# Tuning an antibody against a bacterial nuclease domain

A histidine sits in a short loop between two helical stretches of the target, within reach of both antibody chains. That target is a Phage-Barnase-EndoU-ColicinE5/D-RelE like nuclease 3 domain-containing protein from Eubacterium, and the binder is an antibody Fv. All structures and binding effects here are computed rather than measured, so they may be mistaken.

Target sequence: MVDFNKMIKAGEYLPEFNLVTQSNLPCGPIYQSKGLRVHIEKRHPDCLAYLPHISEMLEFPDYIGKNPKEPNSIEIVKHYDANIMVAIKLDLKNDYLFIASLYAISDGKLKKHLNSGRLKPVCSLSLDLDAFFEKPYNESIKE

Starting Fv: VH: QVQLVQSGAELKKPGSSVKVSCKASGYDFIFYYINWVKQAPGQGLEWIGRIRPYRNEIHYNQDFKDKATLTVDKSTNTAYMELSSLRSEDTAVYYCARSDISSFEDWGQGTLVTVSS VL: DIQMTQSPSTLSASVGDRVTITCKASENIELTLSWYQQKPGKAPKLLIYGVSKLHTGVPSRFSGSGSGTDFTLTISSLQPDDFATYYCGQYSGFKFTFGQGTKVEVK

Predicted complex (target, then binder):
Amino acid sequence: MVDFNKMIKAGEYLPEFNLVTQSNLPCGPIYQSKGLRVHIEKRHPDCLAYLPHISEMLEFPDYIGKNPKEPNSIEIVKHYDANIMVAIKLDLKNDYLFIASLYAISDGKLKKHLNSGRLKPVCSLSLDLDAFFEKPYNESIKE
Amino acid sequence: QVQLVQSGAELKKPGSSVKVSCKASGYDFIFYYINWVKQAPGQGLEWIGRIRPYRNEIHYNQDFKDKATLTVDKSTNTAYMELSSLRSEDTAVYYCARSDISSFEDWGQGTLVTVSS
Amino acid sequence: DIQMTQSPSTLSASVGDRVTITCKASENIELTLSWYQQKPGKAPKLLIYGVSKLHTGVPSRFSGSGSGTDFTLTISSLQPDDFATYYCGQYSGFKFTFGQGTKVEVK
Repeated sequence: MVDFNKMIKAGEYLPEFNLVTQSNLPCGPIYQSKGLRVHIEKRHPDCLAYLPHISEMLEFPDYIGKNPKEPNSIEIVKHYDANIMVAIKLDLKNDYLFIASLYAISDGKLKKHLNSGRLKPVCSLSLDLDAFFEKPYNESIKE
Repeated sequence: QVQLVQSGAELKKPGSSVKVSCKASGYDFIFYYINWVKQAPGQGLEWIGRIRPYRNEIHYNQDFKDKATLTVDKSTNTAYMELSSLRSEDTAVYYCARSDISSFEDWGQGTLVTVSS
Repeated sequence: DIQMTQSPSTLSASVGDRVTITCKASENIELTLSWYQQKPGKAPKLLIYGVSKLHTGVPSRFSGSGSGTDFTLTISSLQPDDFATYYCGQYSGFKFTFGQGTKVEVK
């Protein structure tokens, strides 16, 4: 059995995330292990400074999407000076969501994902879905 | 050449309100936070809140949530802070400051708001 | 809320001195600590972000260090331009908090 008392709750997976991504992941807590910091330090050291902001990124994402090659996952992006992607996956064995990865993507890759529809701009999360896609995304992305 | 230019000093009576402006230039206005910081005479710095124009993403210091209202006008690249129900303890210099993550990289020149009867 | 306590409150120093300012957090904090310099009648300006990273244009005599709850700003050889008030600041829980300030003044 997974001991959730030994994990950090990073945020909440909202029904709106399923709606936007057309996914069916369980709504509720998103966890990270204490080992995530060590992995980011080793694999993505330039991104270590963003680790304390994961909860903010989950609550106020700029873009949400789904990697078509990764079932049972979603991704969110926050556009700081760098475009920080946070990958969220379902642990199928224990039925909980966790932060699988945190890394930077280039402005070019962000633009590619927006143009393809893999990532979508997030409007204010509300019941009015038409406002959701109002923001111009291409004019705000650095080349 | 990021610039934040604030509106001029204000002299106000208790119970009134004031709206301070912060005009931004030299960067992509919608993707950075504009923070507001209070400095009472002879005192330290106190964070009021911040707004990111991209989605009207607003974070308030709990102590100021009933005092300050943050807005932006994207067409003029201008952020505003309105202080309501002014009292003498609201006398301070108010700064706007731009941030990306969690540090205030660029600051306006400050706006003195004086509340006296 | 996380409280940030600076020491000393006031420090008298001479040009050429090594100056050390300490900032202590009431709880462990992440890599979100920054340092600011403010001169009378002027806005603060960023010196150090991410605990130890120099902001663009800041002289190399400034350095930051620390972890957990204890953080330090060091000026290796004080210059006339360095007489000012210094603040630490940190961000967590959607709230920014500053230390109370340290005034570095002429001995």

Numbering runs sequentially along each chain. Each trial mutates the template, meaning the best design so far, and is compared with it.

## CDR-H3 beside target Asp81

What does heavy-chain p.Asp100Leu do to binding? The aspartate lies against target Tyr80 and Asp81 and hydrogen-bonds to the Asp81 backbone, despite the two negative charges.

Predicted binding weakens sharply, and no reliable pose emerges. Leucine removes the charge repulsion, but its side chain cannot hydrogen-bond, which may be the greater loss.

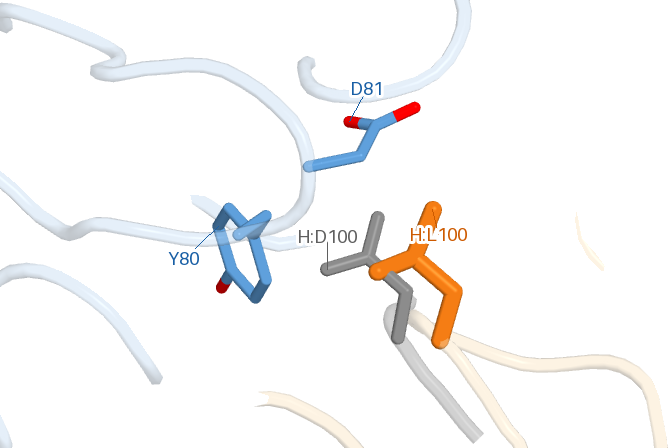
Heavy-chain p.Asp100Leu, with the old side chain in gray, the new one in orange, and target Tyr80 and Asp81 in blue. Only one of the repeated predictions is pictured each time, with dashes for its possible hydrogen bonds; a bond that most other predictions lack is treated as absent in the text.

Can heavy-chain p.Asp100Arg go in without losing binding? It replaces the same aspartate, putting an opposite charge beside target Asp81.

No, binding is expected to drop steeply, and the pose is again uncertain. With the leucine result, this suggests that a short polar side chain matters more here than charge pairing.

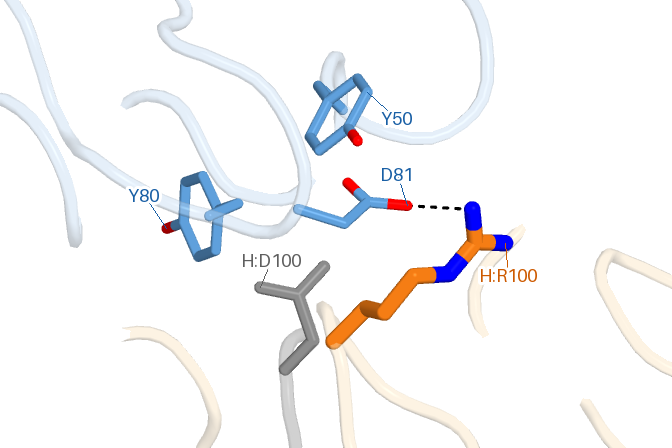
Heavy-chain p.Asp100Arg with target Tyr50, Tyr80 and Asp81.

## Around target His79 and Phe60

Is the heavy-chain p.Phe31Lys variant going to bind worse? This CDR-H1 phenylalanine rests against target His79.

Yes, it is predicted to bind far worse, with no dependable placement on the target. A slender, flexible lysine may be a poor substitute for a flat surface against the histidine ring.

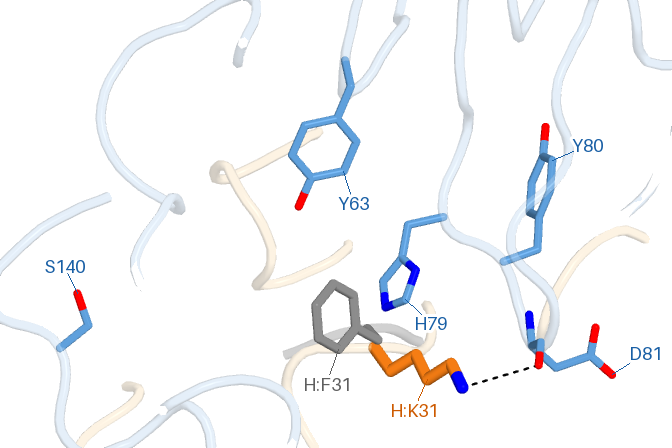
Heavy-chain p.Phe31Lys with target residues including His79, Tyr80 and Asp81.

What does heavy-chain p.His59Glu do to the strength of the complex? The histidine, in CDR-H2, leans on target Phe60.

The modelled complex weakens greatly and has no clear geometry. Glutamate gives up the ring and brings negative charge toward target Glu56, either of which could hurt.

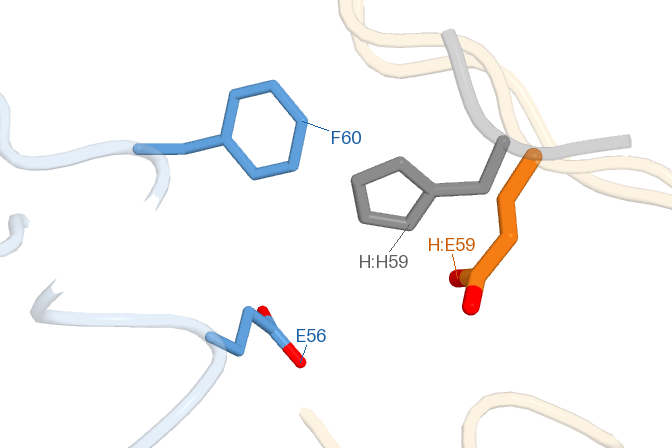
Heavy-chain p.His59Glu with target Glu56 and Phe60.

True or false: heavy-chain p.Arg52Lys with light-chain p.Thr32Tyr would cost some binding? The arginine forms a salt bridge with target Asp62 and a hydrogen bond to the His79 backbone, close to the target's positive Lys78. The threonine touches target Pro52.

True, the predicted loss is large, and the new contacts cannot be trusted. Lysine may lack arginine's reach, or tyrosine may be too bulky, but this trial cannot separate the two.

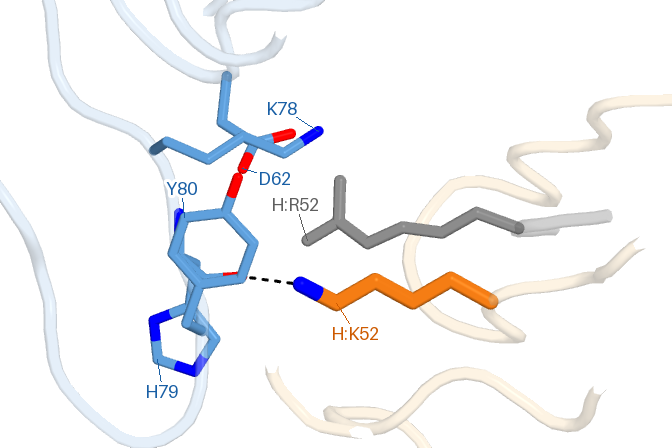
Heavy-chain p.Arg52Lys with target Asp62, Lys78, His79 and Tyr80.

What does heavy-chain p.Asp28His do to binding? This CDR-H1 aspartate has no consistent contact with the target.

Computed binding falls a long way, leaving no convincing pose. The contacts do not explain this result.

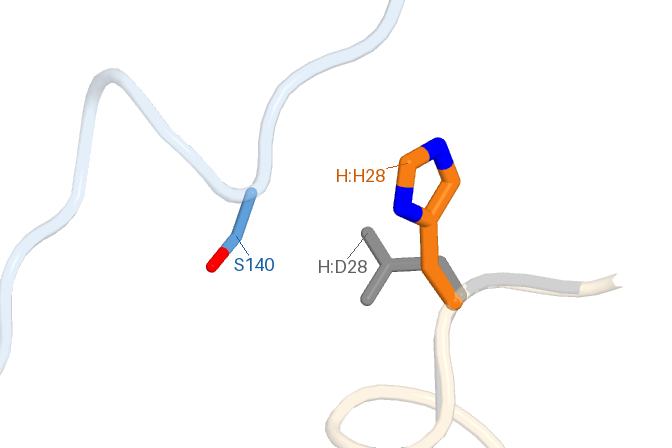
Heavy-chain p.Asp28His overlaid on the earlier design's pose, with target Ser140.

Can heavy-chain p.Glu57Trp be made without sacrificing binding? The glutamate touches target Phe60 and forms a salt bridge with Lys78, although the target's acidic Glu56 and Asp62 are close.

No, a severe drop is predicted, with no settled binding position. The salt bridge may outweigh the nearby repulsion, and tryptophan may also be hard to fit.

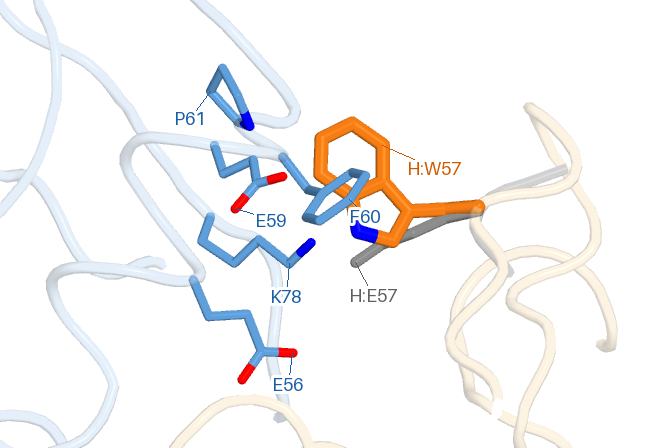
Heavy-chain p.Glu57Trp overlaid on the earlier design's pose, with target Glu56, Phe60 and Lys78.

## CDR-H3 and CDR-L3 at target His53

Will heavy-chain p.Ile101Phe with light-chain p.Ser92Thr bind worse? The isoleucine sits against target Tyr50 and His53, while the serine makes no lasting contact.

No, predicted binding improves, and both mutations enter the template. Phenylalanine keeps those partners and adds target Ala49, Tyr80 and Asp81, while threonine just grazes His53. As the pose shifts, light-chain Tyr91 gains a hydrogen bond to target Glu56, heavy-chain Tyr33 loses its own, and heavy-chain Tyr32 leaves target Asp81. Broader aromatic packing is a plausible cause, though neither mutation is tested alone.

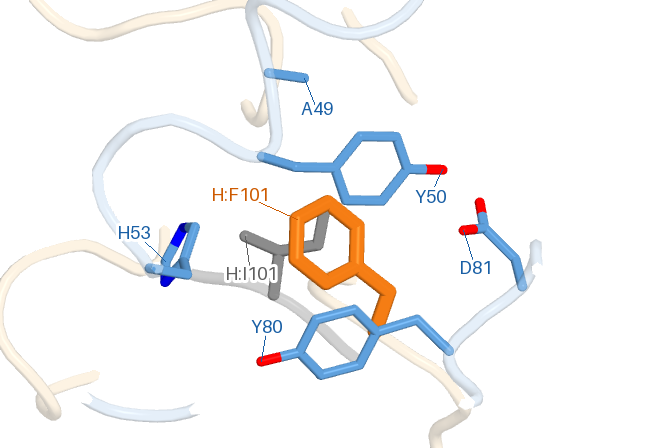
Heavy-chain p.Ile101Phe with target Ala49, Tyr50, His53, Tyr80 and Asp81.

## CDR-H2 opposite target Glu56

How does heavy-chain p.Glu57Leu affect the strength of the complex? In this template the glutamate still pairs with target Lys78, touches Phe60 and lies near Glu56.

The complex is predicted to be much weaker, and its arrangement is unresolved. Two hydrophobic replacements of different sizes now fare alike, pointing to the lost salt bridge more than to bulk.

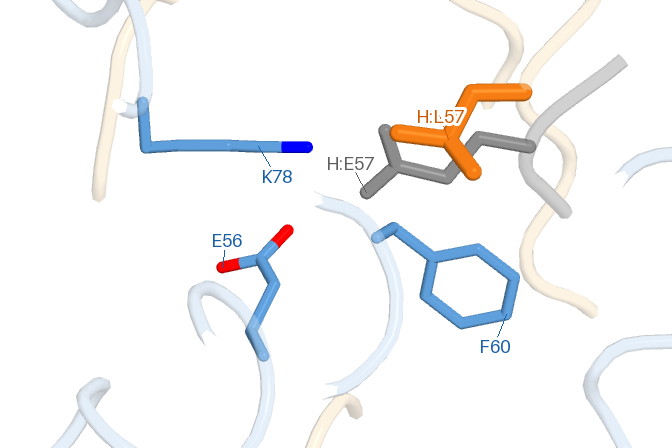
Heavy-chain p.Glu57Leu with target Glu56, Phe60 and Lys78.

True or false: heavy-chain p.His59Phe would give up some binding? The histidine now contacts both target Glu56 and Phe60.

True, modelled binding falls heavily. Phenylalanine keeps only the Phe60 contact, and heavy-chain Arg50 loses its salt bridge to target Glu56. A ring alone seems insufficient: histidine's smaller, polar ring may better suit the charged pair next door.

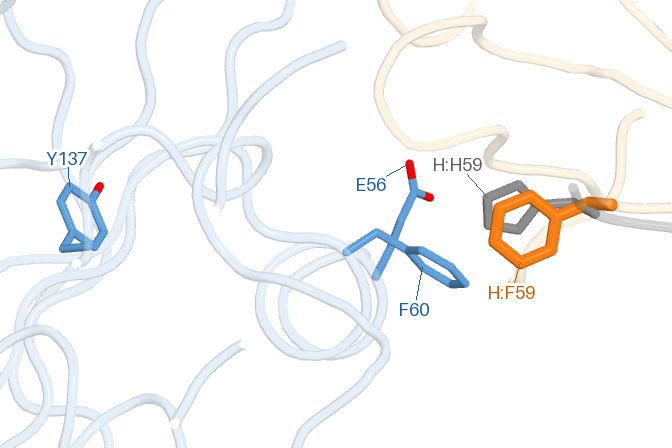
Heavy-chain p.His59Phe with target Glu56, Phe60 and Tyr137.

## CDR-L1 along target Ala49

What does light-chain p.Leu31Val do to binding? The template's leucine only brushes target Ala49.

It weakens predicted binding. Yet valine nestles against target Leu48 and Ala49, and in the shifted pose heavy-chain Arg52 gains a hydrogen bond to the target's His79 backbone. These added contacts leave the decline unexplained.

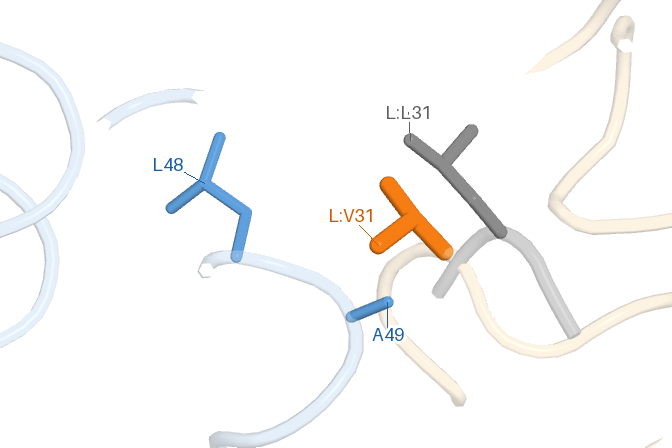
Light-chain p.Leu31Val with target Leu48 and Ala49.

Can light-chain p.Thr32Asn go in without a loss of binding? The threonine makes only glancing contact with target Ala49 and His53.

Yes, binding is expected to improve, and the mutation joins the template. Asparagine hydrogen-bonds to the Ala49 backbone and to His53, probably because its amide reaches farther than threonine's hydroxyl. The pose also moves: heavy-chain Tyr33 gains a hydrogen bond to target Lys78, heavy-chain Tyr54 loses its hydrogen bond and packing at target Asp62, and heavy-chain Asp100 draws away from the charge of target Asp81.

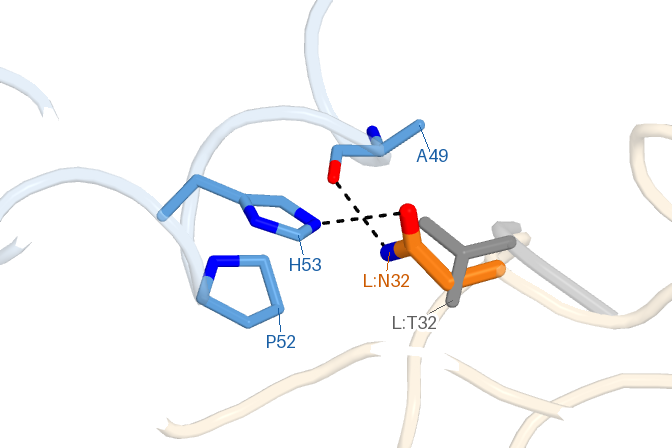
Light-chain p.Thr32Asn with target Ala49, Pro52 and His53, the earlier binder overlaid on the variant's pose.

## Around target Asp62

Is a variant with heavy-chain p.Arg50His and p.Tyr54Ala going to bind worse? The arginine forms a salt bridge with target Glu56, and the tyrosine skims target Asp62, Pro121 and Asp128.

Yes, far worse in the prediction, which offers no firm pose. A shorter, mostly neutral histidine probably cannot keep the salt bridge, but removing the tyrosine ring may contribute too.

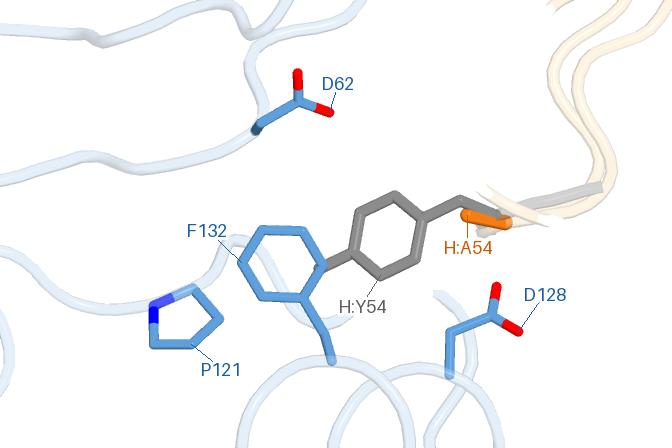
Heavy-chain p.Tyr54Ala overlaid on the earlier design's pose, with target Asp62, Pro121, Asp128 and Phe132.

What do heavy-chain p.Phe31Ile and p.Arg52Tyr do to the strength of the complex? The phenylalanine now rests on target Lys135, while the arginine pairs with target Asp62 near Lys78.

They greatly weaken the computed complex, leaving its contacts uncertain. Both trials that replace heavy-chain Arg52 fare badly, which hints that its salt bridge matters, although each carries a second mutation.

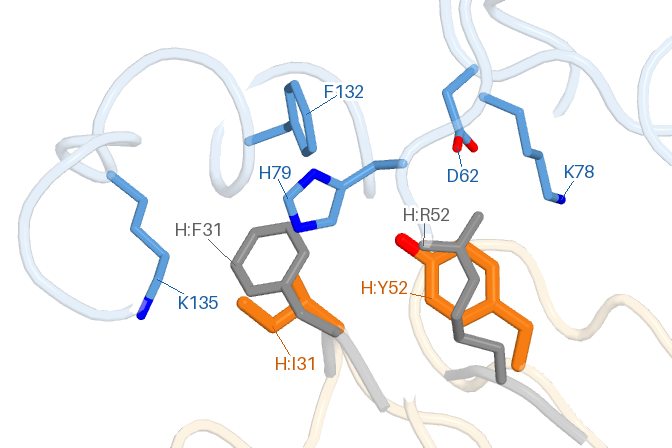
Heavy-chain p.Arg52Tyr and p.Phe31Ile overlaid on the earlier design's pose, with target Asp62, Lys78, His79 and Lys135.

## Target His53 and His79

True or false: light-chain p.Asn32Gln would cost some binding? The asparagine hydrogen-bonds to target His53 and the Ala49 backbone.

True, predicted binding declines. Glutamine keeps both bonds and adds packing against both residues, while the pose shifts and heavy-chain Tyr54 settles back onto target Asp62. The contacts show no obvious penalty, though the longer side chain may be costlier to hold in place.

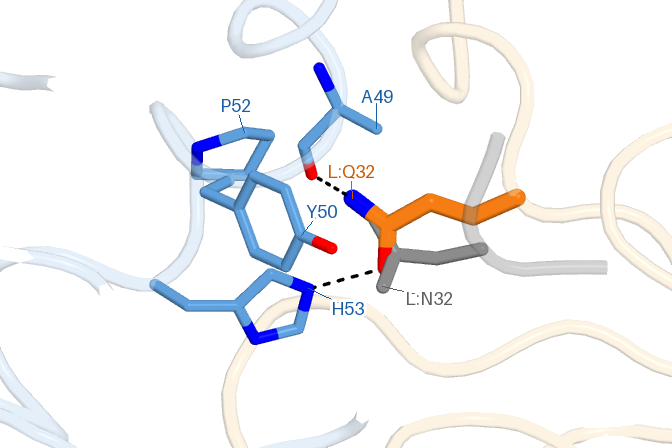
Light-chain p.Asn32Gln with target Ala49, Tyr50, Pro52 and His53.

What does heavy-chain p.Phe31Arg do to binding? The template's phenylalanine lies against target Lys135.

It strengthens predicted binding and is carried into the template. With a shift in pose, arginine both packs against target His79 and hydrogen-bonds to it. Its flat guanidinium group may offer a surface that lysine lacks, although lysine was tried on a different template.

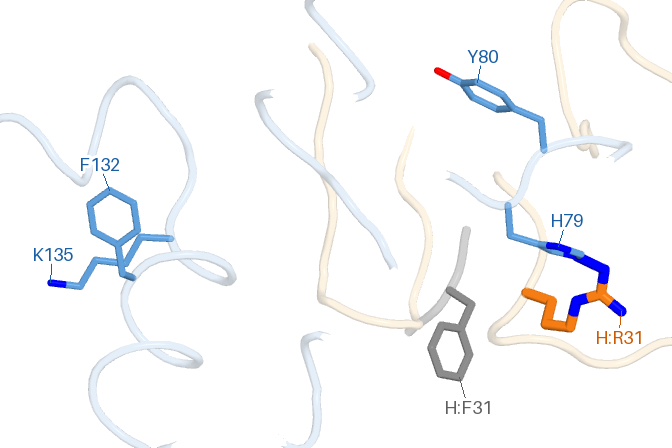
Heavy-chain p.Phe31Arg with target His79, Tyr80, Phe132 and Lys135.

Can heavy-chain p.Arg55Leu and p.Phe101Tyr be added without losing binding? The arginine hydrogen-bonds to the target's Pro61 backbone and touches Val122. The phenylalanine sits among target Ala49, Tyr50, His53, Tyr80 and Asp81.

No, binding is expected to drop. Leucine contacts target Val122, Cys123 and Phe133, and tyrosine keeps the ring's packing while hydrogen-bonding to target His53 and the Ala49 backbone. Heavy-chain Arg52 gains a bond to the target's His79 backbone, but heavy-chain Arg31 leaves His79 and light-chain Asn32 loses its bond to His53. The new hydroxyl may compete with that asparagine, though either mutation could be responsible.

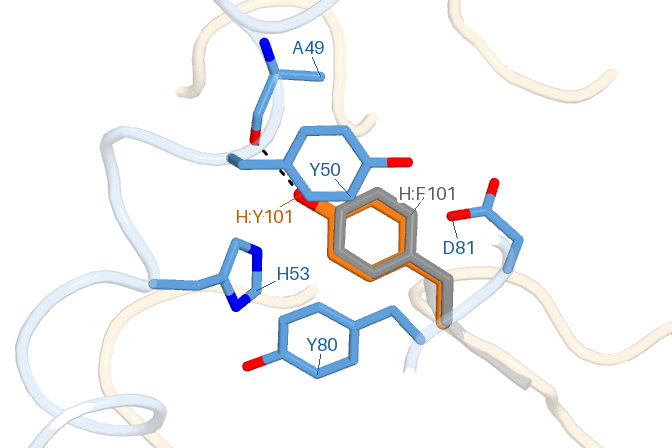
Heavy-chain p.Phe101Tyr with target Ala49, Tyr50, His53, Tyr80 and Asp81.

## The whole interface

The best design carries heavy-chain p.Phe31Arg and p.Ile101Phe with light-chain p.Thr32Asn and p.Ser92Thr. It is predicted to bind far better than the starting Fv, and its interface is modelled with confidence.

Final Fv: VH: QVQLVQSGAELKKPGSSVKVSCKASGYDFIRYYINWVKQAPGQGLEWIGRIRPYRNEIHYNQDFKDKATLTVDKSTNTAYMELSSLRSEDTAVYYCARSDFSSFEDWGQGTLVTVSS VL: DIQMTQSPSTLSASVGDRVTITCKASENIELNLSWYQQKPGKAPKLLIYGVSKLHTGVPSRFSGSGSGTDFTLTISSLQPDDFATYYCGQYTGFKFTFGQGTKVEVK

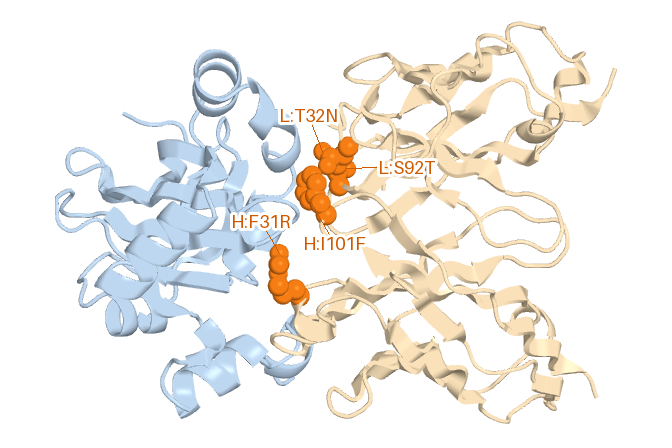
The final complex, with the target in pale blue, the binder in pale orange and the side chains that differ from the start as orange spheres.

Around target His53, the predictions favor a phenylalanine at heavy-chain position 101, introduced together with light-chain Thr92, and a short amide at light-chain position 32. At target His79, they favor an arginine at heavy-chain position 31 that can both pack and hydrogen-bond.

They also favor keeping the salt bridges from heavy-chain Arg50, Arg52 and Glu57 to target Glu56, Asp62 and Lys78, respectively. The evidence is cleanest for Glu57, the only one mutated alone. Heavy-chain His59 and Asp100 appear to suit their places as compact polar residues, while heavy-chain Asp28 and light-chain Leu31 are preferred for reasons the contacts do not reveal.

The predictions argue against making the CDR-H2 charges hydrophobic, removing an acid merely because another acid is near, or lengthening a side chain that already reaches its partners.